# Variants of a minibinder against a bacterial OGFr-domain protein

The target was an opioid growth factor receptor (OGFr) conserved domain-containing protein from Pseudomonadota, and the binder was a helical miniprotein of 82 residues.

Target sequence: MASAKDLIRNYLGYDGMDHRQRTLAQSLAWDDDALESTHDFIQWWFPLPEPSAYNGHSPVASLAEFDELANDEVVRGGVERALRRILSFYGLRQQASGRIEKSSDWDSRSQNWAFRQNHNDLRMTRILKSLCLLGYRAQAQRLFVILEEVIQQTREPCDQVPLRYWREALSIPS

Starting binder sequence: MSVREILRENEEELVKMSRDELIEFAKEIIKENPELKTIEKATELVALLLMIYLLGEASTGTDEEIEKRAKEIAEEILKELQ

Backbone model:
Amino acid sequence: MASAKDLIRNYLGYDGMDHRQRTLAQSLAWDDDALESTHDFIQWWFPLPEPSAYNGHSPVASLAEFDELANDEVVRGGVERALRRILSFYGLRQQASGRIEKSSDWDSRSQNWAFRQNHNDLRMTRILKSLCLLGYRAQAQRLFVILEEVIQQTREPCDQVPLRYWREALSIPS
Amino acid sequence: MSVREILRENEEELVKMSRDELIEFAKEIIKENPELKTIEKATELVALLLMIYLLGEASTGTDEEIEKRAKEIAEEILKELQ
């Protein structure tokens, strides 16, 4: 059986399949409705060294193995594509400067996540941690900046609890 | 005291709790606050506590799964406290 590291490597960089026989390229091509309603892809786009409570098929590699993955340029290309797609899904984009900002599609794409606590808050914690482990800490930090700005402007204080966990996610050693 | 006020007042402790500790916290809160002894209020409390747990674990799940799990736990709590 292929190791979790090998499964992650092949999926992100080398046209491998996830547990549902889907490639990264296939899920990158999904529309927003499919990304919103599918709940077992995000662990493959943004893997972690920790199991997921609701997806027993998520690949779980060690921290040392994440160092190896972060040094594979083809894998890094896959991570960059997943990041670009998830940013657009949330109505965000990355500027040439590295700053992450609202996209022209903000008004439509923010509606499912920006205004109340919801399952995408859980996805955000995973995304931030995985980016840090895979060599994209600067991008994770910039993502947190815009997330903090948005949530503080759009949500009641009782729905801002995720900010603490998102900020903490940036502290993961890598 | 509302569920949301309870979360706000206890945030520093809640972020340190395991899943089992959060469930025990829910039991004690419901025991001490009889107005929370309805399935609606108990489910609300447990769902928010499960969200805190899942955030800390970087676990993902659907809003429907979280609500369903919270209701099951709330039913167990209320049965235990009757």

The site on the target combined helices and loops. Its helices presented the hydrophobic L122, P162 and Y165 among charged residues such as D121, R123 and R164, while its loops supplied H39, D159 and the stretch S52, A53 and Y54. In the starting binder, helix 1 formed salt bridges to target D159 and R164, and helix 3 laid M51, L54 and L55 against target L122. The binder's following loop and the beginning of helix 4 reached target H39, Q43, A53, Y54 and H119.

All structures and effects described here were predicted by computer, and none was measured in a laboratory. Each mutant was built from and compared with the template, meaning the best design up to that point.

1. The swap of D to Y at position 63 sent computed binding sharply down. At the start of binder helix 4, D63 had rested against target H119 and hydrogen-bonded to its backbone. The mutant could not be placed reliably on the target, so its contacts were unknown. A bulky, neutral ring was probably a poor substitute for the short acidic side chain, and the starting design remained the template.

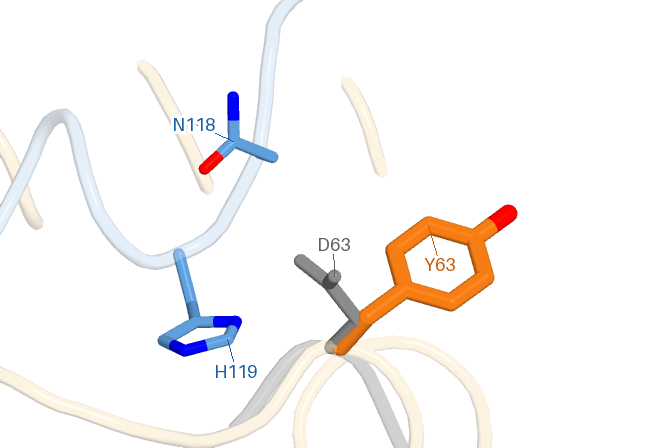
D to Y at binder position 63 is shown near target N118 and H119, with the old side chain gray, the new one orange and target residues blue. Here and below, any dashes link polar atoms that lie close in one sampled model; the text counts only contacts that most of the models share.

2. With T to S at position 62, the modelled interaction became much stronger. Both side chains lay against target H39, but the rest of the binder loop engaged more closely: S59 now touched target S52, and T60 formed a backbone hydrogen bond to it. Binder R4 also no longer sat near the similarly charged target R116. Removing the methyl group of threonine may have let the loop settle more comfortably. This mutant became the template.

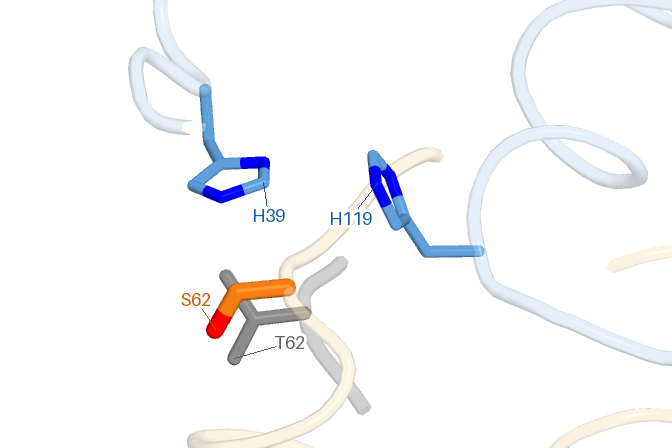
T to S at binder position 62 is shown with target H39 and H119.

3. A double mutant, E to Y at position 11 and L to S at position 55, underperformed badly in silico. Binder E11 had touched target V161 and formed a salt bridge with R164, while binder L55 had nestled among target D121, L122, P162 and Y165. No dependable model of the new complex emerged. Losing either the charge pair or the hydrophobic contact could have been responsible, and neither swap was kept.

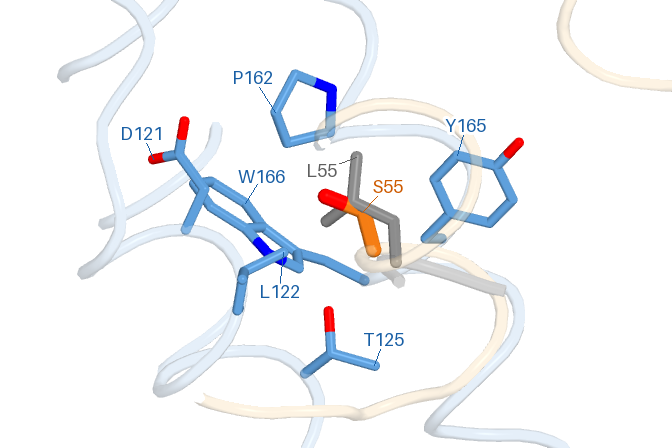
L to S at binder position 55 is shown among target D121, L122, P162 and Y165.

4. Changing I to K at position 52 was predicted to be severely damaging. This helix 3 residue had only grazed target V161 and Y165, yet the mutant had no well-defined position on the target. Such light contact hardly explained the loss. The isoleucine may have supported the binder's own fold, or the new charge may have been unwelcome beside a nonpolar surface.

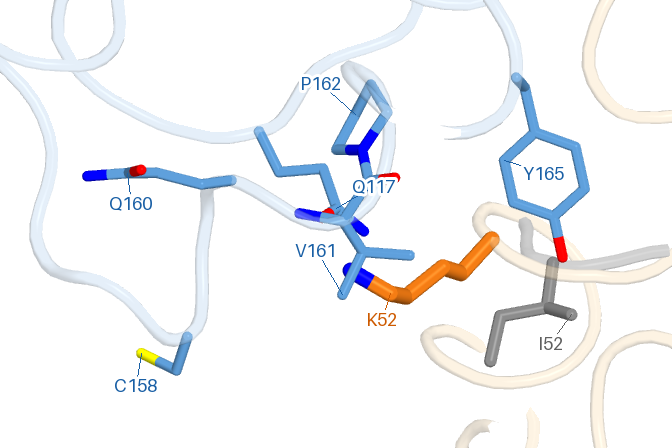
I to K at binder position 52 is superimposed on the template's pose, near target V161, P162 and Y165.

5. The predicted effect of A to F at position 58 was negative. In the binder loop, alanine had touched target K129, whereas phenylalanine also reached L48, T125 and A169. At the same time, binder S59 and T60 lost their contacts with target S52. The ring appeared to gain its extra surface at the expense of its neighbors' fit, and A58 was retained.

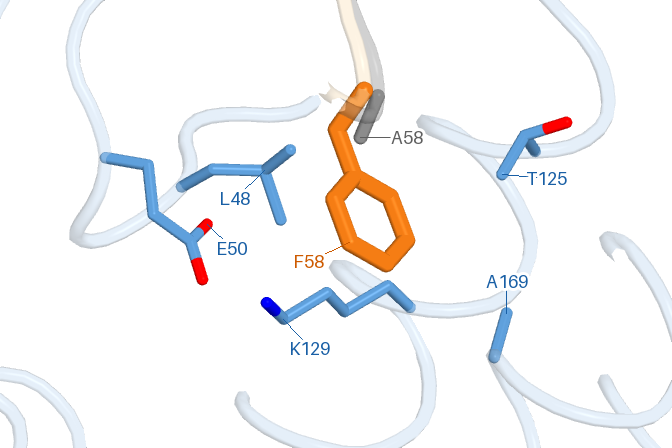
A to F at binder position 58 is shown with target L48, T125, K129 and A169.

6. Computed binding fell steeply after the swap of D to Q at position 63. Glutamine preserved the hydrogen bond to the backbone of target H119 but no longer packed against that residue. The binder loop also let go of target S52, and binder R4 again approached the positive target R116. Together with the tyrosine mutant, this suggested that the short reach or negative charge of aspartate mattered, the latter being generally favorable at the start of a helix.

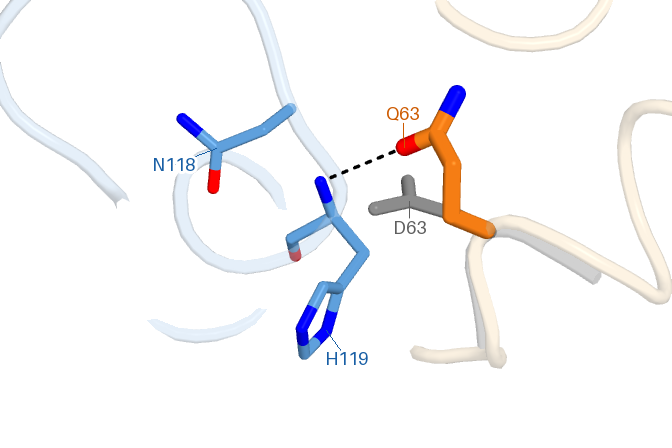
D to Q at binder position 63 is shown beside target N118 and H119.

7. A to L at position 58 made the modelled interaction much weaker. Leucine added target T125 to the existing contact with K129, and binder E65 gained a hydrogen bond to target Y54. However, binder L54 parted from target Y54, and binder S59 lost both its packing on target S52 and its hydrogen bond to A53. Once more, a larger residue here seemed to disturb the surrounding interface.

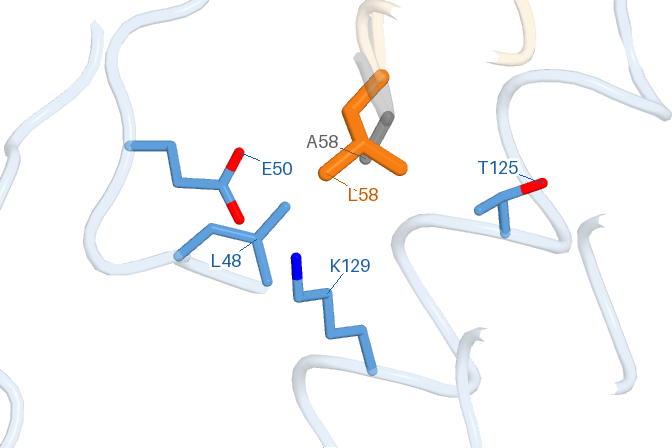
A to L at binder position 58 is shown with target L48, E50, T125 and K129.

8. The mutant carrying G to A at position 61 outperformed the template in silico. The loop glycine had made only glancing contact with target H39, Y54, H119 and L122, whereas alanine sat against target Y54. Its methyl group probably filled a small space beside the aromatic ring, and it may also have reduced the flexibility of the loop. A61 was carried forward along with S62.

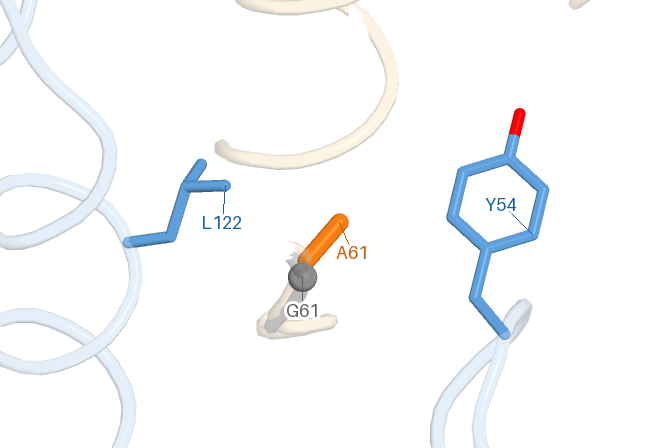
G to A at binder position 61 is shown beside target Y54 and L122.

9. A to P at position 61 had a strongly negative predicted effect. Proline kept the contact with target Y54 and added one with L122, but binder S59 shifted onto target Y54 and away from S52 and A53, giving up its hydrogen bond. Because proline restricts the backbone and lacks an amide hydrogen, it probably forced the loop into a less suitable shape. The template kept A61.

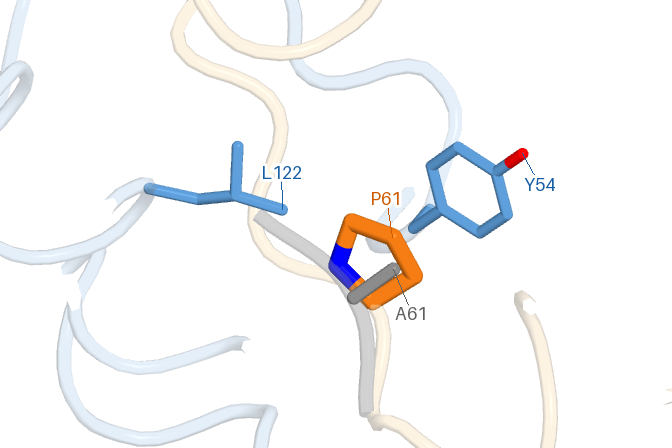
A to P at binder position 61 is shown beside target Y54 and L122.

10. When S to D at position 59 was combined with R to H at position 69, computed binding went up. Like the serine, binder D59 touched target S52 and hydrogen-bonded to the backbone of A53, but it traded packing on A53 for a hydrogen bond to S52. On binder helix 4, H69 hydrogen-bonded to target Y54, where arginine had simply packed. Binder T60 lost its contact with target I42 and its backbone bond to S52. The new polar contacts plausibly outweighed these losses, although neither swap could be credited alone. Both entered the template.

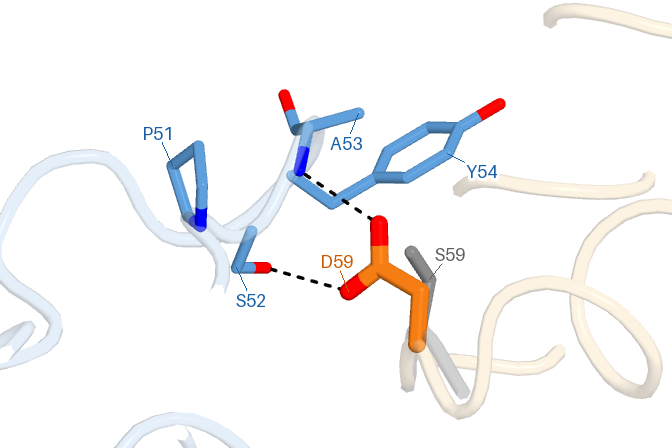
S to D at binder position 59 is shown along target P51, S52, A53 and Y54.

11. The modelled interaction weakened with D to Q at position 59. Glutamine hydrogen-bonded to the backbone of target P51 and A53 and lay against S52 and A53, while binder T60 regained target I42. The hydrogen bond to target S52 disappeared, however. A short carboxylate apparently suited this target loop better than a longer, neutral amide, and D59 stayed.

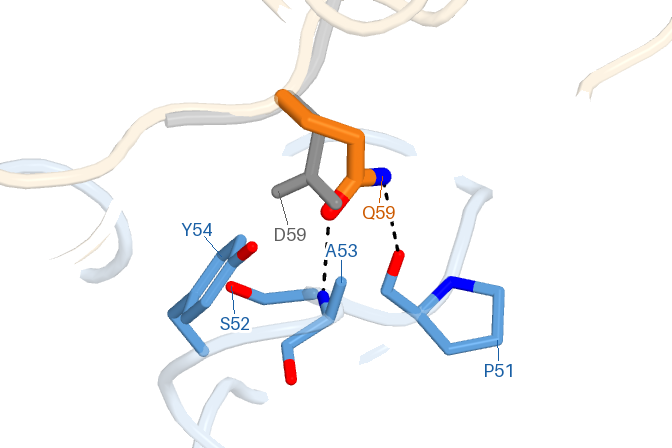
D to Q at binder position 59 is shown along target P51, S52, A53 and Y54.

12. Pairing M to L at position 51 with H to M at position 69 was predicted to be highly damaging. Binder residue 51 stayed on target L122 but exchanged N118 for Q117. Binder M69 touched target Y54 without the hydrogen bond that histidine had made. Elsewhere, binder A58 gained target K129, while binder T60 and E65 lost their packing on target R126 and Y54, respectively. The branched leucine, the missing hydrogen bond or both may have been at fault.

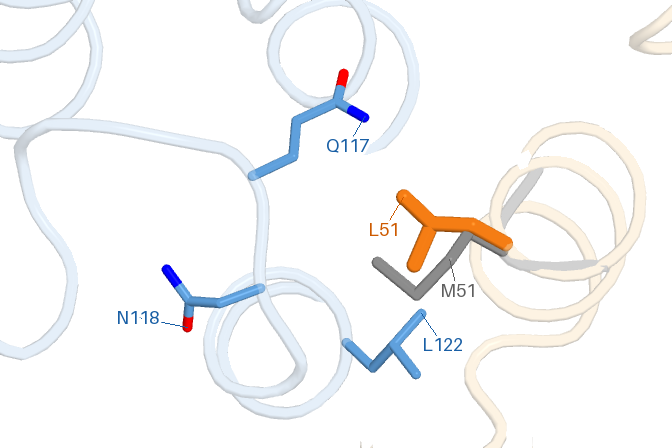
M to L at binder position 51 is shown with target Q117, N118 and L122.

13. E to Q at position 65 was predicted to be tolerated, with essentially no change. Either side chain leaned from helix 4 onto target Y54, and the only contact lost was that of binder R8 with target P157. The negative charge therefore seemed dispensable here. With no advantage to the swap, the template retained E65.

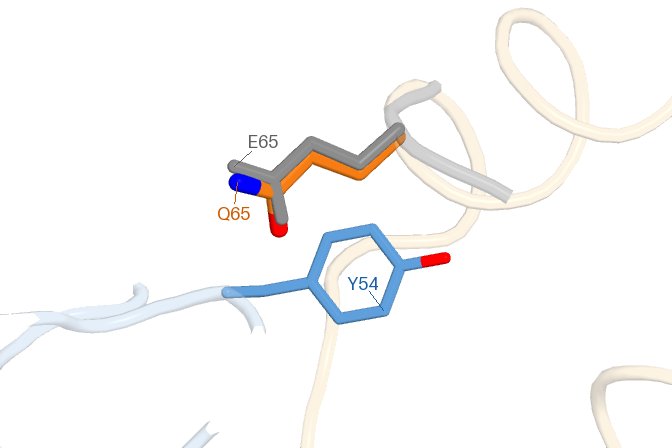
E to Q at binder position 65 is shown next to target Y54.

14. Swapping L to R at position 54 greatly lowered computed binding. Binder L54 had bridged target Y54 and L122, but arginine touched only L122. Binder H69 lost its hydrogen bond to target Y54, binder E11 lost its packing on target R164, and binder R4 came near target R116. New contacts from binder A58 and D59 to target K129 and A53 did not compensate. A long, charged side chain was probably ill-suited to this largely nonpolar patch.

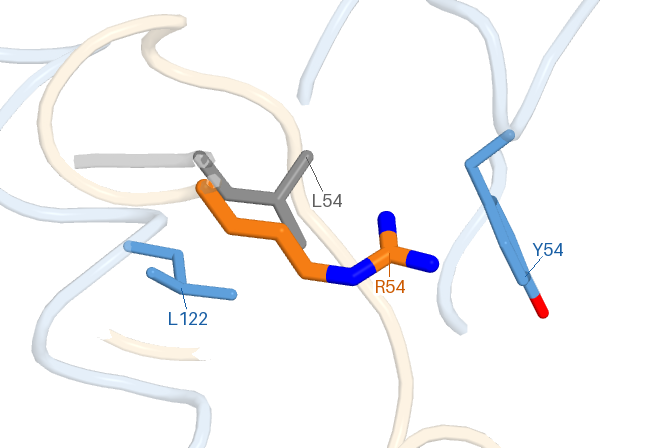
L to R at binder position 54 is shown with target Y54 and L122.

15. The mutant with A to W at position 58 underperformed in silico. In this template alanine touched target T125, and tryptophan extended to K129, E168 and A169 as well. No contacts were lost elsewhere, so the cause was not evident. Alanine had fared better than phenylalanine, leucine and tryptophan, although the penalty did not simply follow size, since leucine cost the most.

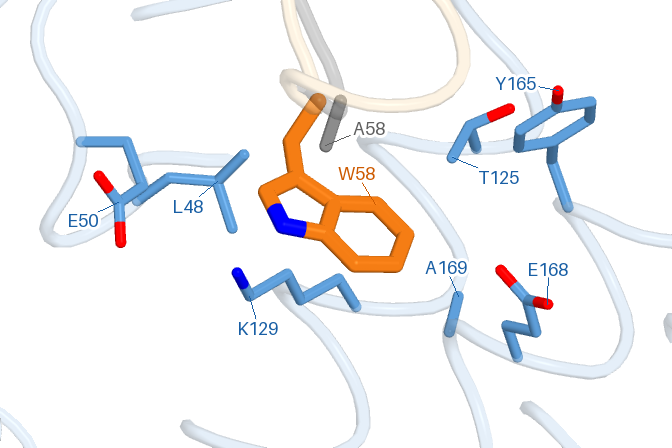
A to W at binder position 58 is shown with target T125, K129, E168 and A169.

16. For L to K at position 55, the predicted effect was large and negative. Leucine had occupied the patch formed by target D121, L122, P162 and Y165, and the lysine mutant gave no trustworthy bound arrangement. Burying a charge there was probably too costly, even with the acidic target D121 nearby. This agreed with the double mutant containing S55, and here the loss could be assigned to position 55 alone.

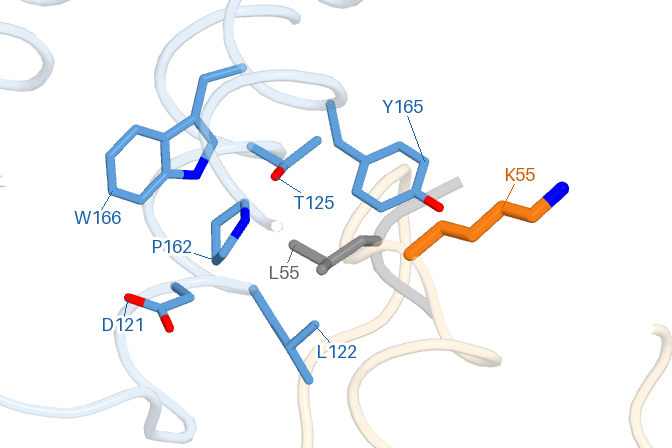
L to K at binder position 55 is shown among target D121, L122, P162 and Y165.

17. Together, M to Y at position 51 and T to M at position 60 left the modelled interaction far weaker. Binder Y51 kept target L122, left N118, touched Q117 and hydrogen-bonded to D121. Binder M60 kept target L122 and R123 and added I42 and H119, but lost R126 and the hydrogen bond to Q43. On helix 1, binder R8 and E11 lost their packing on target P157 and R164. Removal of the threonine hydroxyl or crowding by either larger residue could have explained the result.

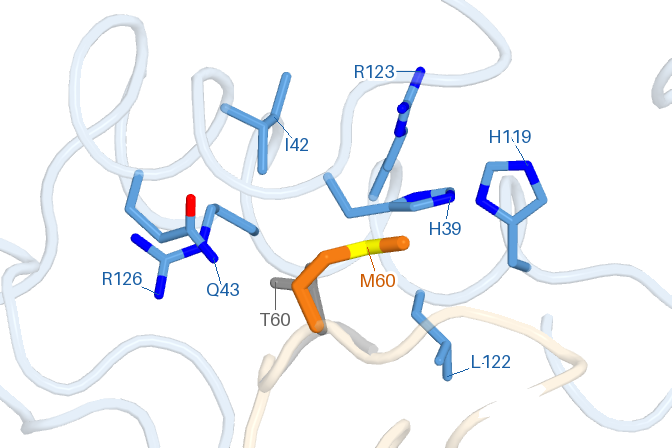
T to M at binder position 60 is shown among target I42, Q43, H119, L122, R123 and R126.

18. Computed binding stayed about level with V to A at position 15 and L to F at position 48. On helix 1, alanine touched target R164 just as valine had. On helix 3, phenylalanine lay against target Q117 and V161, where leucine had merely brushed Q117. Both swaps may have been neutral, or their effects may have cancelled, and neither was adopted.

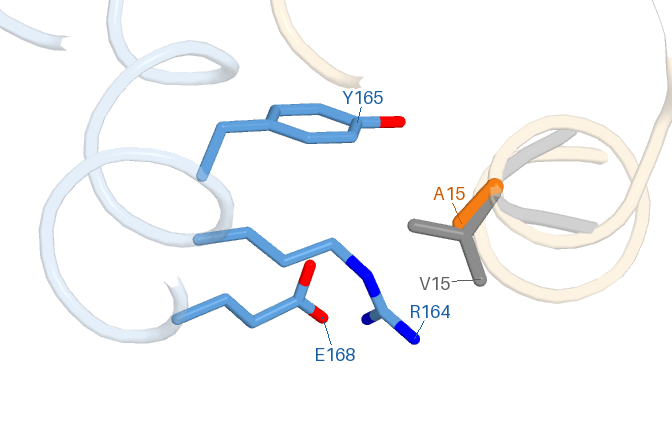
V to A at binder position 15 is shown with target R164, Y165 and E168.

The best design overall was mutant 10, which carried S to D at position 59, G to A at position 61, T to S at position 62 and R to H at position 69. Its predicted binding was far better than that of the starting design, and its interface was modelled with confidence.

Final binder sequence: MSVREILRENEEELVKMSRDELIEFAKEIIKENPELKTIEKATELVALLLMIYLLGEADTASDEEIEKHAKEIAEEILKELQ

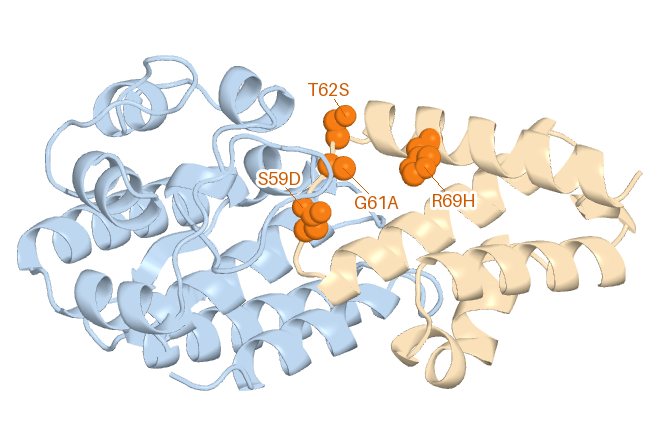
The whole final complex is shown with the target pale blue, the binder pale orange and the side chains that differ from the start as orange spheres.

Against this target, the predictions favored a hydrophobic center on binder helix 3, with M51, L54 and L55 gathered around target L122 and L55 also reaching target P162 and Y165. Positive charges at binder positions 52, 54 and 55 were strongly disfavored, whereas position 51 was never tested alone. On helix 1, the best design paired R4 with target D159, and E11 and E12 with target R164, although no mutant isolated these salt bridges.

In the binder loop and just beyond it, the predictions favored compact side chains: alanine at 58 and 61, aspartate at 59 for target S52 and A53, serine at 62 beside target H39, and aspartate at 63 for target H119. Binder T60 and H69 supplied hydrogen bonds to target Q43 and Y54, though the evidence for both came from double mutants. Position 65 accepted a neutral amide, and positions 15 and 48 tolerated a joint change. The swaps to avoid in the loop region were proline at 61 and longer or bulkier residues at 58, 59 and 63, which lowered predicted binding even when they touched more of the target.